# Substitutions in a minibinder directed at an MPN domain-containing protein

The target was an MPN domain-containing protein from Ditrysia, possibly a single domain of it. The site considered was a largely helical surface toward its C-terminus, with both hydrophobic and charged side chains.

Target sequence: MSEVSIETGAYAKIILHAAKYPHCAVNGVLLADAGKTKEGGRNQSLDIVDAIPLFHHSHYVSPMAEVALTQIETIAQSENCVIAGYYAACENFRDNIVERCPGLKIAEKIVEYFPSAVFIVVDNKKMVQHLDSPAIKVHKYSDGKWRPRESLIVFQSPYVLETVSHLLQKGVERDLVDFDNYLDDQSQDWTNQGIEKLVASINASTLDDDDEKEIR

Starting 90-residue minibinder: SEAERAKEELKRQLVRLIKKAMKKFGLENNKRLKFVLKLEAELEINMAPASKLGEVREKMYRIIAEAFAEAGVNVSEEELRELFNEVAAE

Backbone model:
């Protein structure tokens, strides 16, 4: 049995990216904690700790994608993380099928460096209905194809779906920055530390039932 | 900064209000409701400028009343305001 653990901030960035550009295909890179990543054996696990949004325009394999991956590698090393996957949301109204997602060459490159890589596809149907279940589907690479896994998605908090639903309700997706935005305006932070801080503040204030502690 | 301190104080007061109201109206064991109301308070405070915190507080009375109504308990915004004044005086 294999698990994909996804932290609230990573899940939030994936969903907010798709929501910000509902009429575009979007993609990005997944980072995993290097110390918690296990390969092989009965208990294969991957702990996705971050998502780095890349493109909402052209998704061709390009020099800009190589620049982005190089910068992400540096970020990952500084945070004791590895590049461990790829996510995409296909253009609206299509079946959420890996073969129709743009940028598969990026995903193939990632799997060359990290064979246990995951490919997360946003489930557009669940984005429309309500965020009462995970709006993503996880795939693993085997035999030259990305195959869906009947793995249980594990969230670090029982409230991640509610948290992200409320972020959407408040319009937080407007604040998400991807690499395309960064290319147009280098003052923008495509690592989205503002969203990270917001999620951290929410987690700190809502997970403790001690009641009388100061809320940060 | 004064703005940051004002936001933290209102956050603390709203959490106390939420807990006090939930206990008074028999909802203290509803963990999901408590989480949602704390989440709403956190979001409303973080996304508002410090000059608008009075408006945030008034909006939170409405949010709490609506959430209580969905849970089958009717409470007025005036009752919540009175409970807040008690919390703020402590």
């Amino acid at each position: 049995m294999s698990e994909v653990s996804i932290e609230t901030g990573a899940y939030a960035k994936i969903i907010l990216h798709a929501a910000k550009y509902p009429h575009c295909a979007v993609n990005g890179v997944l980072l995993a904690d290097a110390g918690k990543t296990k390969e092989g054996g009965r208990n294969q696990s991957l702990d996705i700790v971050d998502a780095i949004p890349l493109f909402h325009h052209s998704h061709y394999v390009s020099p800009m994608a190589e620049v982005a991956l190089t910068q992400i590698e540096t970020i990952a090393q500084s945070e004791n993380c590895v590049i461990a996957g790829y996510y995409a949301a296909c253009e609206n109204f299509r079946d959420n099928i890996v073969e129709r997602c743009p940028g598969l060459k990026i995903a193939e490159k990632i799997v060359e460096y990290f064979p246990s890589a995951v490919f997360i596809v946003v489930d557009n149907k669940k984005m429309v209905q309500h965020l009462d279940s995970p709006a993503i589907k996880v795939h693993k690479y085997s035999d030259g194809k990305w195959r869906p896994r009947e793995s249980l998605i594990v969230f670090q908090s029982p409230y991640v779906l509610e948290t992200v639903s409320h972020l959407l309700q408040k319009g937080v997706e407007r604040d998400l920055v991807d690499f395309d935005n960064y290319l147009d305006d280098q003052s923008q932070d495509w690592t989205n530390q503002g969203i990270e801080k917001l999620v951290a503040s929410i987690n700190a204030s809502t997970l403790d039932d001690d009641d009388e502690k100061e809320i940060r | 900064s004064e703005a940051e301190r004002a936001k933290e104080e209102l956050k603390r007061q709203l959490v106390r209000l939420i807990k006090k109201a939930m206990k008074k109206f028999g909802l203290e064991n509803n963990k999901r409701l408590k989480f949602v109301l704390k989440l709403e308070a956190e979001l409303e405070i973080n996304m508002a400028p410090a000059s608008k915190l009075g408006e945030v507080r008034e909006k939170m009375y409405r949010i709490i009343a609506e959430a209580f109504a969905e849970a089958g308990v009717n409470v007025s915004e005036e009752e919540l305001r009175e409970l807040f004044n008690e919390v703020a005086a402590e």

All structures and outcomes were computed, with a predicted interface rather than an experiment deciding each comparison. Each mutant was built on, and compared with, the best design so far, called the incumbent. Substitutions always refer to the binder.

## p.Phe35Leu and p.Val36His

In the p.Phe35Leu and p.Val36His mutant, the predicted interaction with the target was preserved. Helix 2 lost an aromatic ring and gained a polar one, but neither this mutant nor the starting design could be placed reliably on the target. The starting design remained the incumbent.

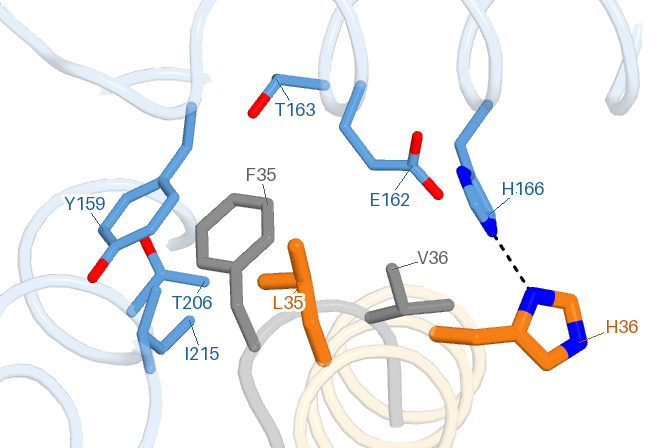
p.Phe35Leu and p.Val36His with target Tyr159, Glu162 and His166, showing old side chains in gray, new ones in orange and target residues in blue. The close-ups each come from a single predicted structure, whose polar contacts are dashed; some don't hold up in repeat predictions, and the text doesn't count them.

## p.Glu8Gln and p.Lys19Tyr

With p.Glu8Gln and p.Lys19Tyr included, the binder was predicted to underperform the incumbent. Both substitutions removed charges from helix 1. The binding mode stayed uncertain, so no contact explained the decline, and the pair was discarded.

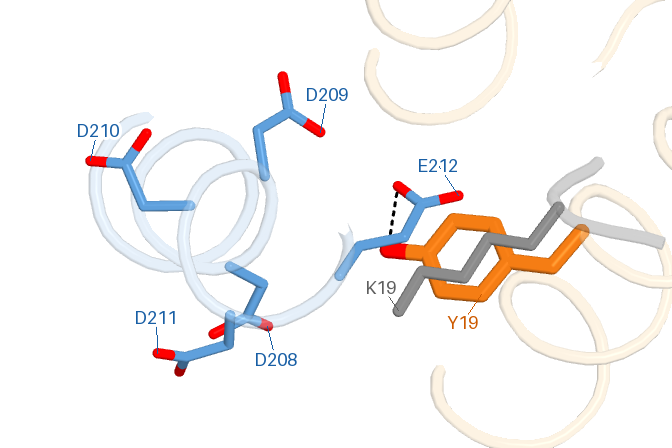
p.Lys19Tyr with target Asp208 through Glu212.

## p.Glu8Lys and p.Met47Lys

The p.Glu8Lys and p.Met47Lys mutant was predicted to bind less avidly than the incumbent. It reversed a charge in helix 1 and replaced a hydrophobic side chain with a cation in helix 2. Again there was no dependable model to interpret, and neither substitution was kept.

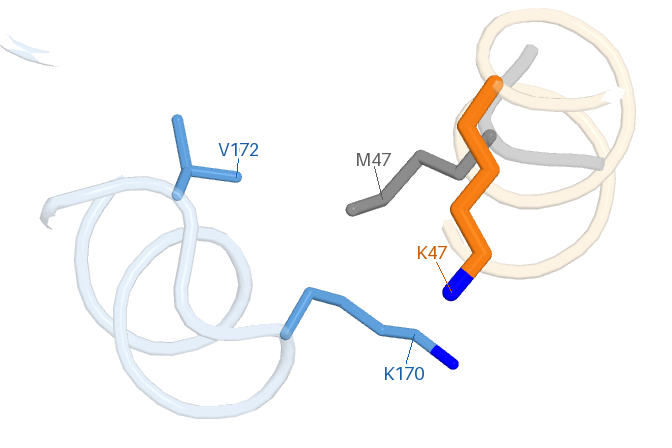
p.Met47Lys with target Lys170 and Val172.

## p.Lys11Glu and p.Arg12Lys

Bearing p.Lys11Glu and p.Arg12Lys, the binder was expected to bind less strongly. The pair made helix 1 more acidic, but the complex remained too uncertain to suggest a cause. The incumbent stood.

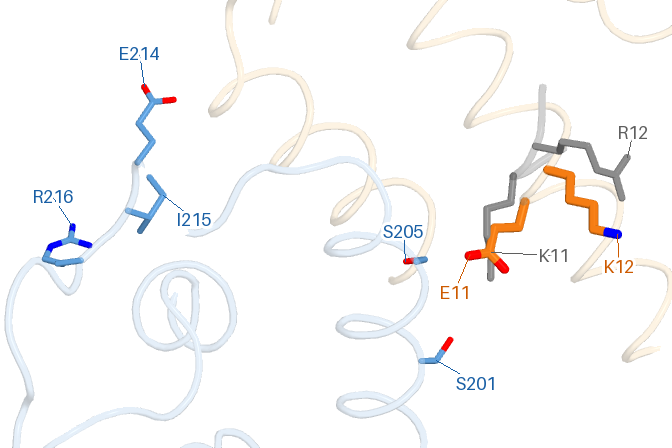
p.Lys11Glu and p.Arg12Lys with target Ser201, Ser205 and Glu214 through Arg216.

## p.Leu43Ile and p.Asn46His

Once p.Leu43Ile and p.Asn46His were introduced, the binder was predicted to bind more tightly, and a well-defined complex emerged for the first time. In helix 2, Ile43 rested against target His166, Leu167 and Lys170. His46 lay against target Gly194 and Leu198 and hydrogen-bonded to Asp175.

A branched hydrocarbon suits leucine and the aliphatic stem of lysine, while imidazole can both cover a nonpolar surface and donate a hydrogen bond. Either substitution, or both, may have settled the helix. This mutant became the incumbent.

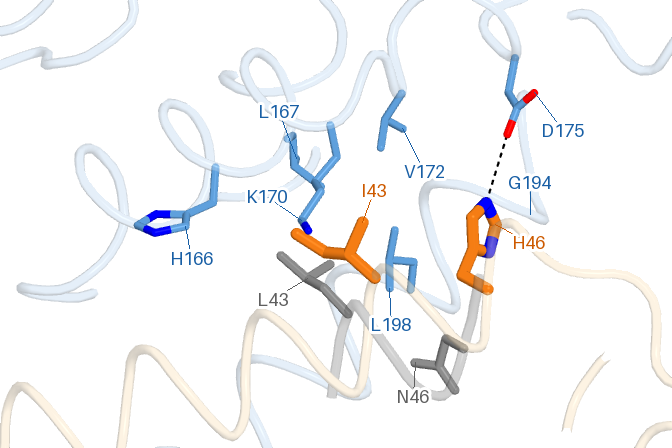
p.Leu43Ile and p.Asn46His with target His166, Leu167, Lys170, Asp175 and Leu198.

## p.Met47Lys

In the p.Met47Lys mutant, the modelled interaction was greatly weakened. Met47, in helix 2, had leaned on target Lys170 and Val172, whereas lysine left no reliable binding mode. Exchanging a hydrophobic side chain for a positive charge beside a valine and another lysine was probably unfavorable. Methionine was retained.

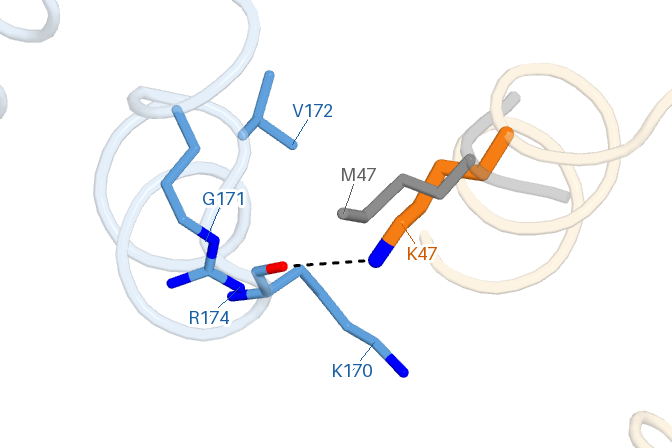
p.Met47Lys with target Lys170, Gly171, Val172 and Arg174.

## p.Val15Met and p.Leu39Phe

With p.Val15Met and p.Leu39Phe present, the binder was predicted to fall far short of the incumbent, and its placement became uncertain. Val15, in helix 1, had made no consistent target contact, while Leu39, in helix 2, had sat against target Thr163, His166 and Ile202. Phenylalanine may have crowded that space, although the methionine could also have been responsible. Both were dropped.

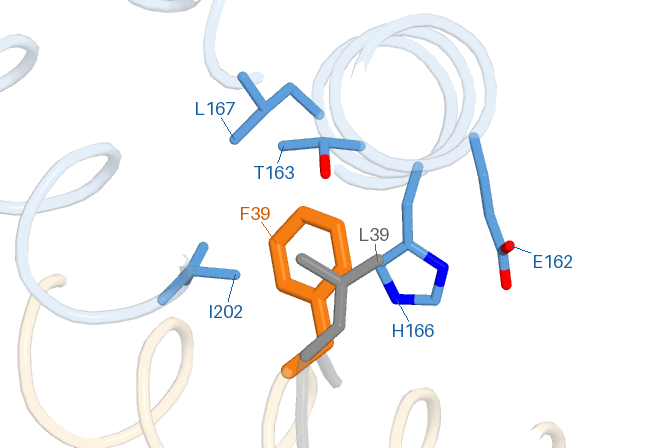
p.Leu39Phe with target Thr163, His166, Leu167 and Ile202.

## p.Phe35His

The p.Phe35His mutant was expected to bind about as well as the incumbent. Phe35 had contacted target Tyr159, Glu162 and Thr206. Histidine stayed against Tyr159 and Thr206, gave up Glu162 and added a hydrogen bond to Thr206. The site apparently accepted either flat ring, with the polar bond perhaps offsetting the lost packing. The incumbent kept Phe35.

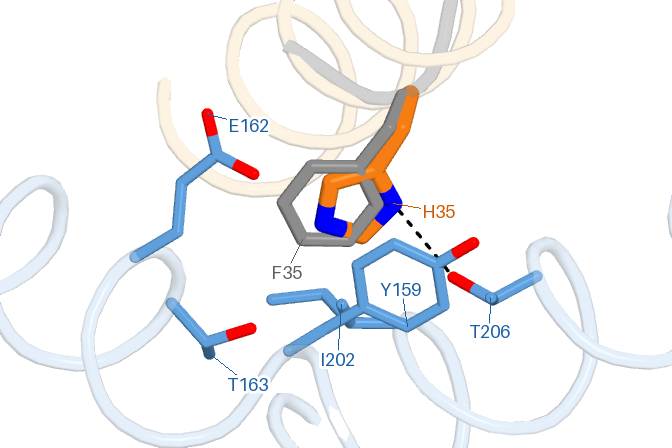
p.Phe35His with target Tyr159, Glu162 and Thr206.

## p.Val15Leu and p.Phe35Lys

Bearing p.Val15Leu and p.Phe35Lys, the binder was expected to bind less strongly, and it no longer had a clear position on the target. A flexible, charged chain may have been a poor replacement for the ring beside target Tyr159 and Thr206. However, position 15 was also enlarged, so the cause was unresolved. Neither was carried forward.

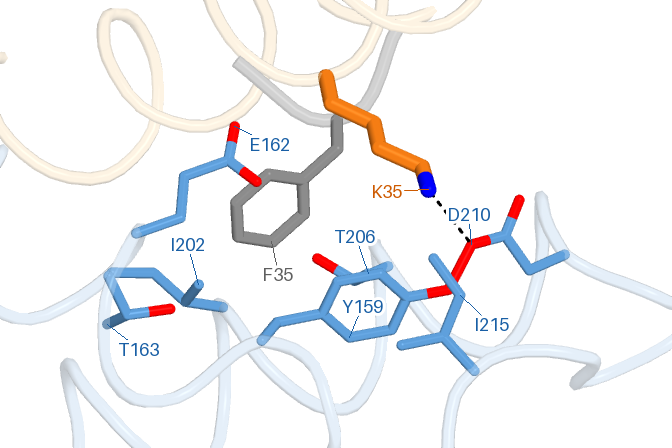
p.Phe35Lys with target Tyr159, Glu162, Thr163 and Thr206.

## p.Arg16Leu and p.His46Leu

Once p.Arg16Leu and p.His46Leu were introduced, predicted binding was much looser and the complex became ill-defined. Arg16, in helix 1, had not engaged the target consistently. Leucine at position 46 could reproduce neither the shape of histidine against target Gly194 and Leu198 nor its hydrogen bond to Asp175. That made it the likelier, though unproven, cause. The incumbent was unchanged.

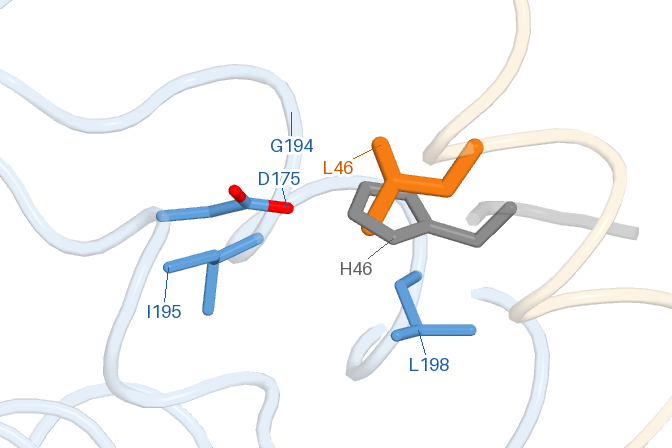
p.His46Leu with target Asp175, Gly194, Ile195 and Leu198.

## p.Leu39Ala and p.Glu42Ile

In the p.Leu39Ala and p.Glu42Ile mutant, the computed interaction was strengthened. Where Leu39 had met target Thr163, His166 and Ile202, alanine only grazed Ile202. One turn along helix 2, Ile42 lost the glutamate's hydrogen bond to target Ser201 but stayed against Ser201 and Ile202. Binder Ile43 now also reached target Ile202, and binder Lys38 bonded to the backbone of target Ser205.

The smaller residue may have let the helix seat better, and isoleucine plausibly suited Ile202 more than a carboxylate did, but their contributions were not separated. The gain came even though binder His46 lost its bond to target Asp175. Both substitutions entered the incumbent.

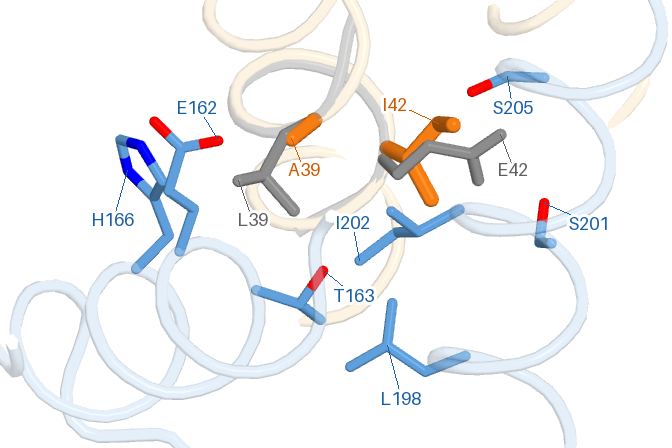
p.Leu39Ala and p.Glu42Ile with target Thr163, His166, Ser201 and Ile202.

## p.His46Asn and p.Met47Lys

With p.His46Asn and p.Met47Lys included, the binder was predicted to underperform the incumbent. Asn46 still touched target Leu198 but no longer Gly194. Lys47 exchanged methionine's contact with target Val172 for a hydrogen bond to the backbone of Lys170, which binder Glu40 also came to touch. These additions apparently did not repay the lost packing, consistent with the earlier cost of Lys47 alone. The pair was discarded.

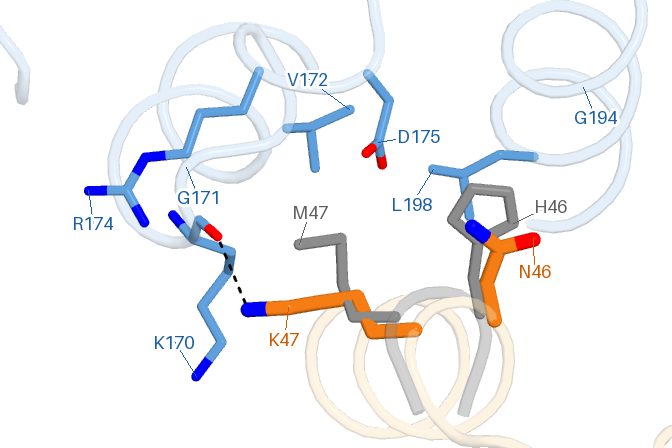
p.His46Asn and p.Met47Lys with target Lys170, Val172, Gly194 and Leu198.

## p.Lys38Met

The p.Lys38Met mutant was predicted to bind more avidly than the incumbent. Lys38, in helix 2, had lain against target Ser205, hydrogen-bonded to its backbone and formed a salt bridge with Asp209. Methionine kept only the packing. Elsewhere, binder Phe35 gained target His166 as binder Val36 and Glu40 lost it, and binder His46 recovered its bond to target Asp175.

Exposed polar interactions often yield little because water competes for them, and a neutral chain of similar length may have allowed a better overall fit. Met38 was carried forward.

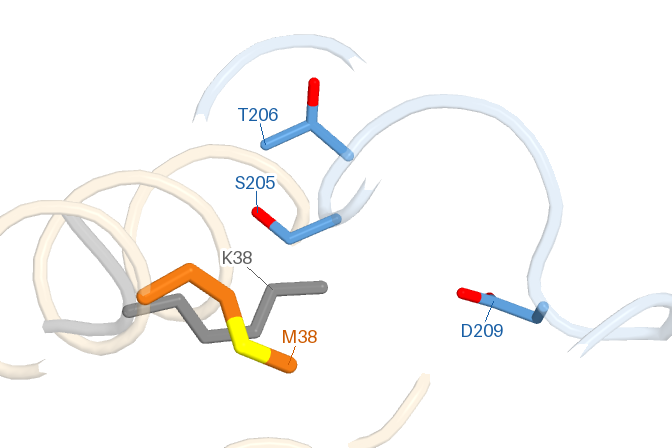
p.Lys38Met with target Ser205, Thr206 and Asp209.

## p.Lys19Arg and p.Glu44Asp

Bearing p.Lys19Arg and p.Glu44Asp, the binder was expected to bind more strongly. In helix 1, Lys19 had only brushed target Ser205, Asp208, Asp209 and Glu212, whereas arginine hydrogen-bonded to the Ser205 backbone, a suitable partner for its guanidinium group. In helix 2, the shorter Asp44 maintained the salt bridge to target Lys170. The new bond offered a plausible explanation, though neither substitution was tested alone. This mutant became the incumbent.

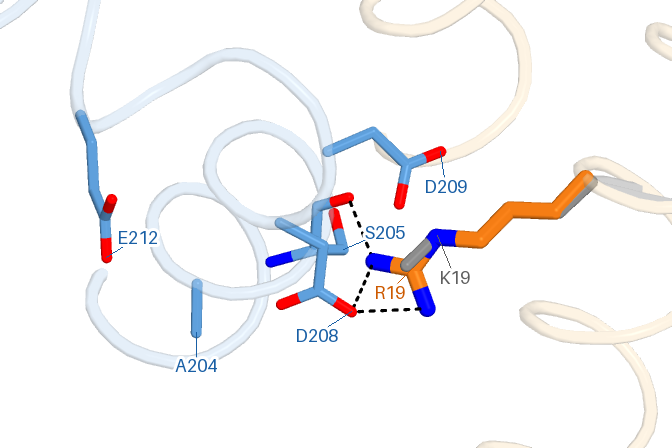
p.Lys19Arg with target Ser205, Asp208, Asp209 and Glu212.

## p.Phe35Leu and p.His46Ile

Once p.Phe35Leu and p.His46Ile were introduced, the binder was predicted to bind far more loosely. Leu35 retained target Tyr159, Glu162 and Thr206 but lost the phenylalanine's contacts with Thr163, His166 and Ile202. Ile46 stayed against target Leu198 without bonding to Asp175. Binder Val36, Ala39 and Ile43 gained contacts with target His166, Ile202 and Leu198, respectively, but these apparently could not compensate. Losing either ring may have mattered, and neither substitution was kept.

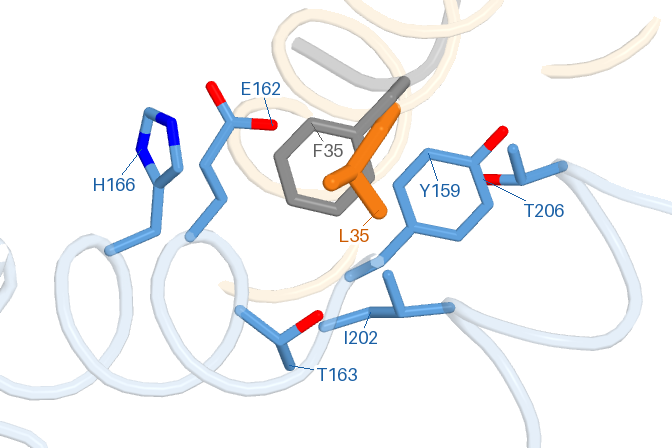
p.Phe35Leu with target Tyr159, Thr163, His166, Ile202 and Thr206.

## The final design

The best design combined p.Lys19Arg, p.Lys38Met, p.Leu39Ala, p.Glu42Ile, p.Leu43Ile, p.Glu44Asp and p.Asn46His. It had a confidently modelled interface and was predicted to bind far better than the starting design.

Final sequence: SEAERAKEELKRQLVRLIRKAMKKFGLENNKRLKFVLMAEAIIDIHMAPASKLGEVREKMYRIIAEAFAEAGVNVSEEELRELFNEVAAE

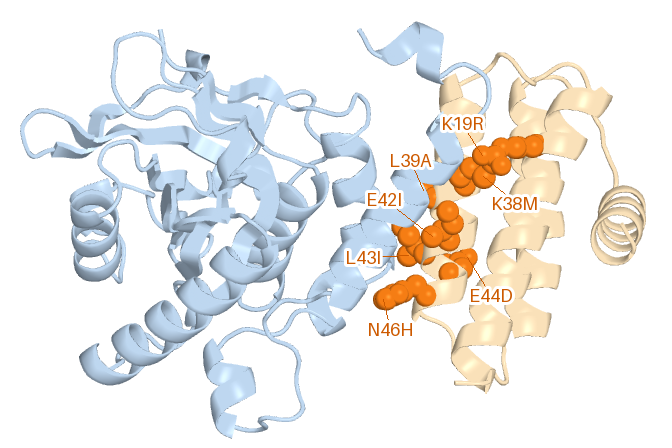
The final complex, with the target in pale blue, the binder in pale orange and side chains that differ from the start as orange spheres.

## What the target wanted from a binder

The predictions favored a largely nonpolar face on binder helix 2. It comprised a ring at position 35 against target Tyr159 and Thr206, methionine at 38 against Ser205, a small residue at 39 beside His166, isoleucines at 42 and 43 around Ile202, and methionine at 47 against Val172. Histidine at 46 suited the boundary between target Leu198 and Asp175. Only positions 35, 38 and 47 were tested individually, so the other preferences were less certain.

Polar contacts bordered this face. Binder Glu40 and Asp44 paired with target Lys170, and binder Arg32 with target Glu162. From helix 1, Lys11 and Arg19 hydrogen-bonded to target Ser201 and the Ser205 backbone, respectively.

The predictions argued most directly against lysine at position 47, and preferred methionine to lysine at 38 despite the lost salt bridge. On the evidence of paired substitutions alone, they also discouraged extra bulk at 39, replacement of His46, and loss of the ring at 35 once the interface had formed.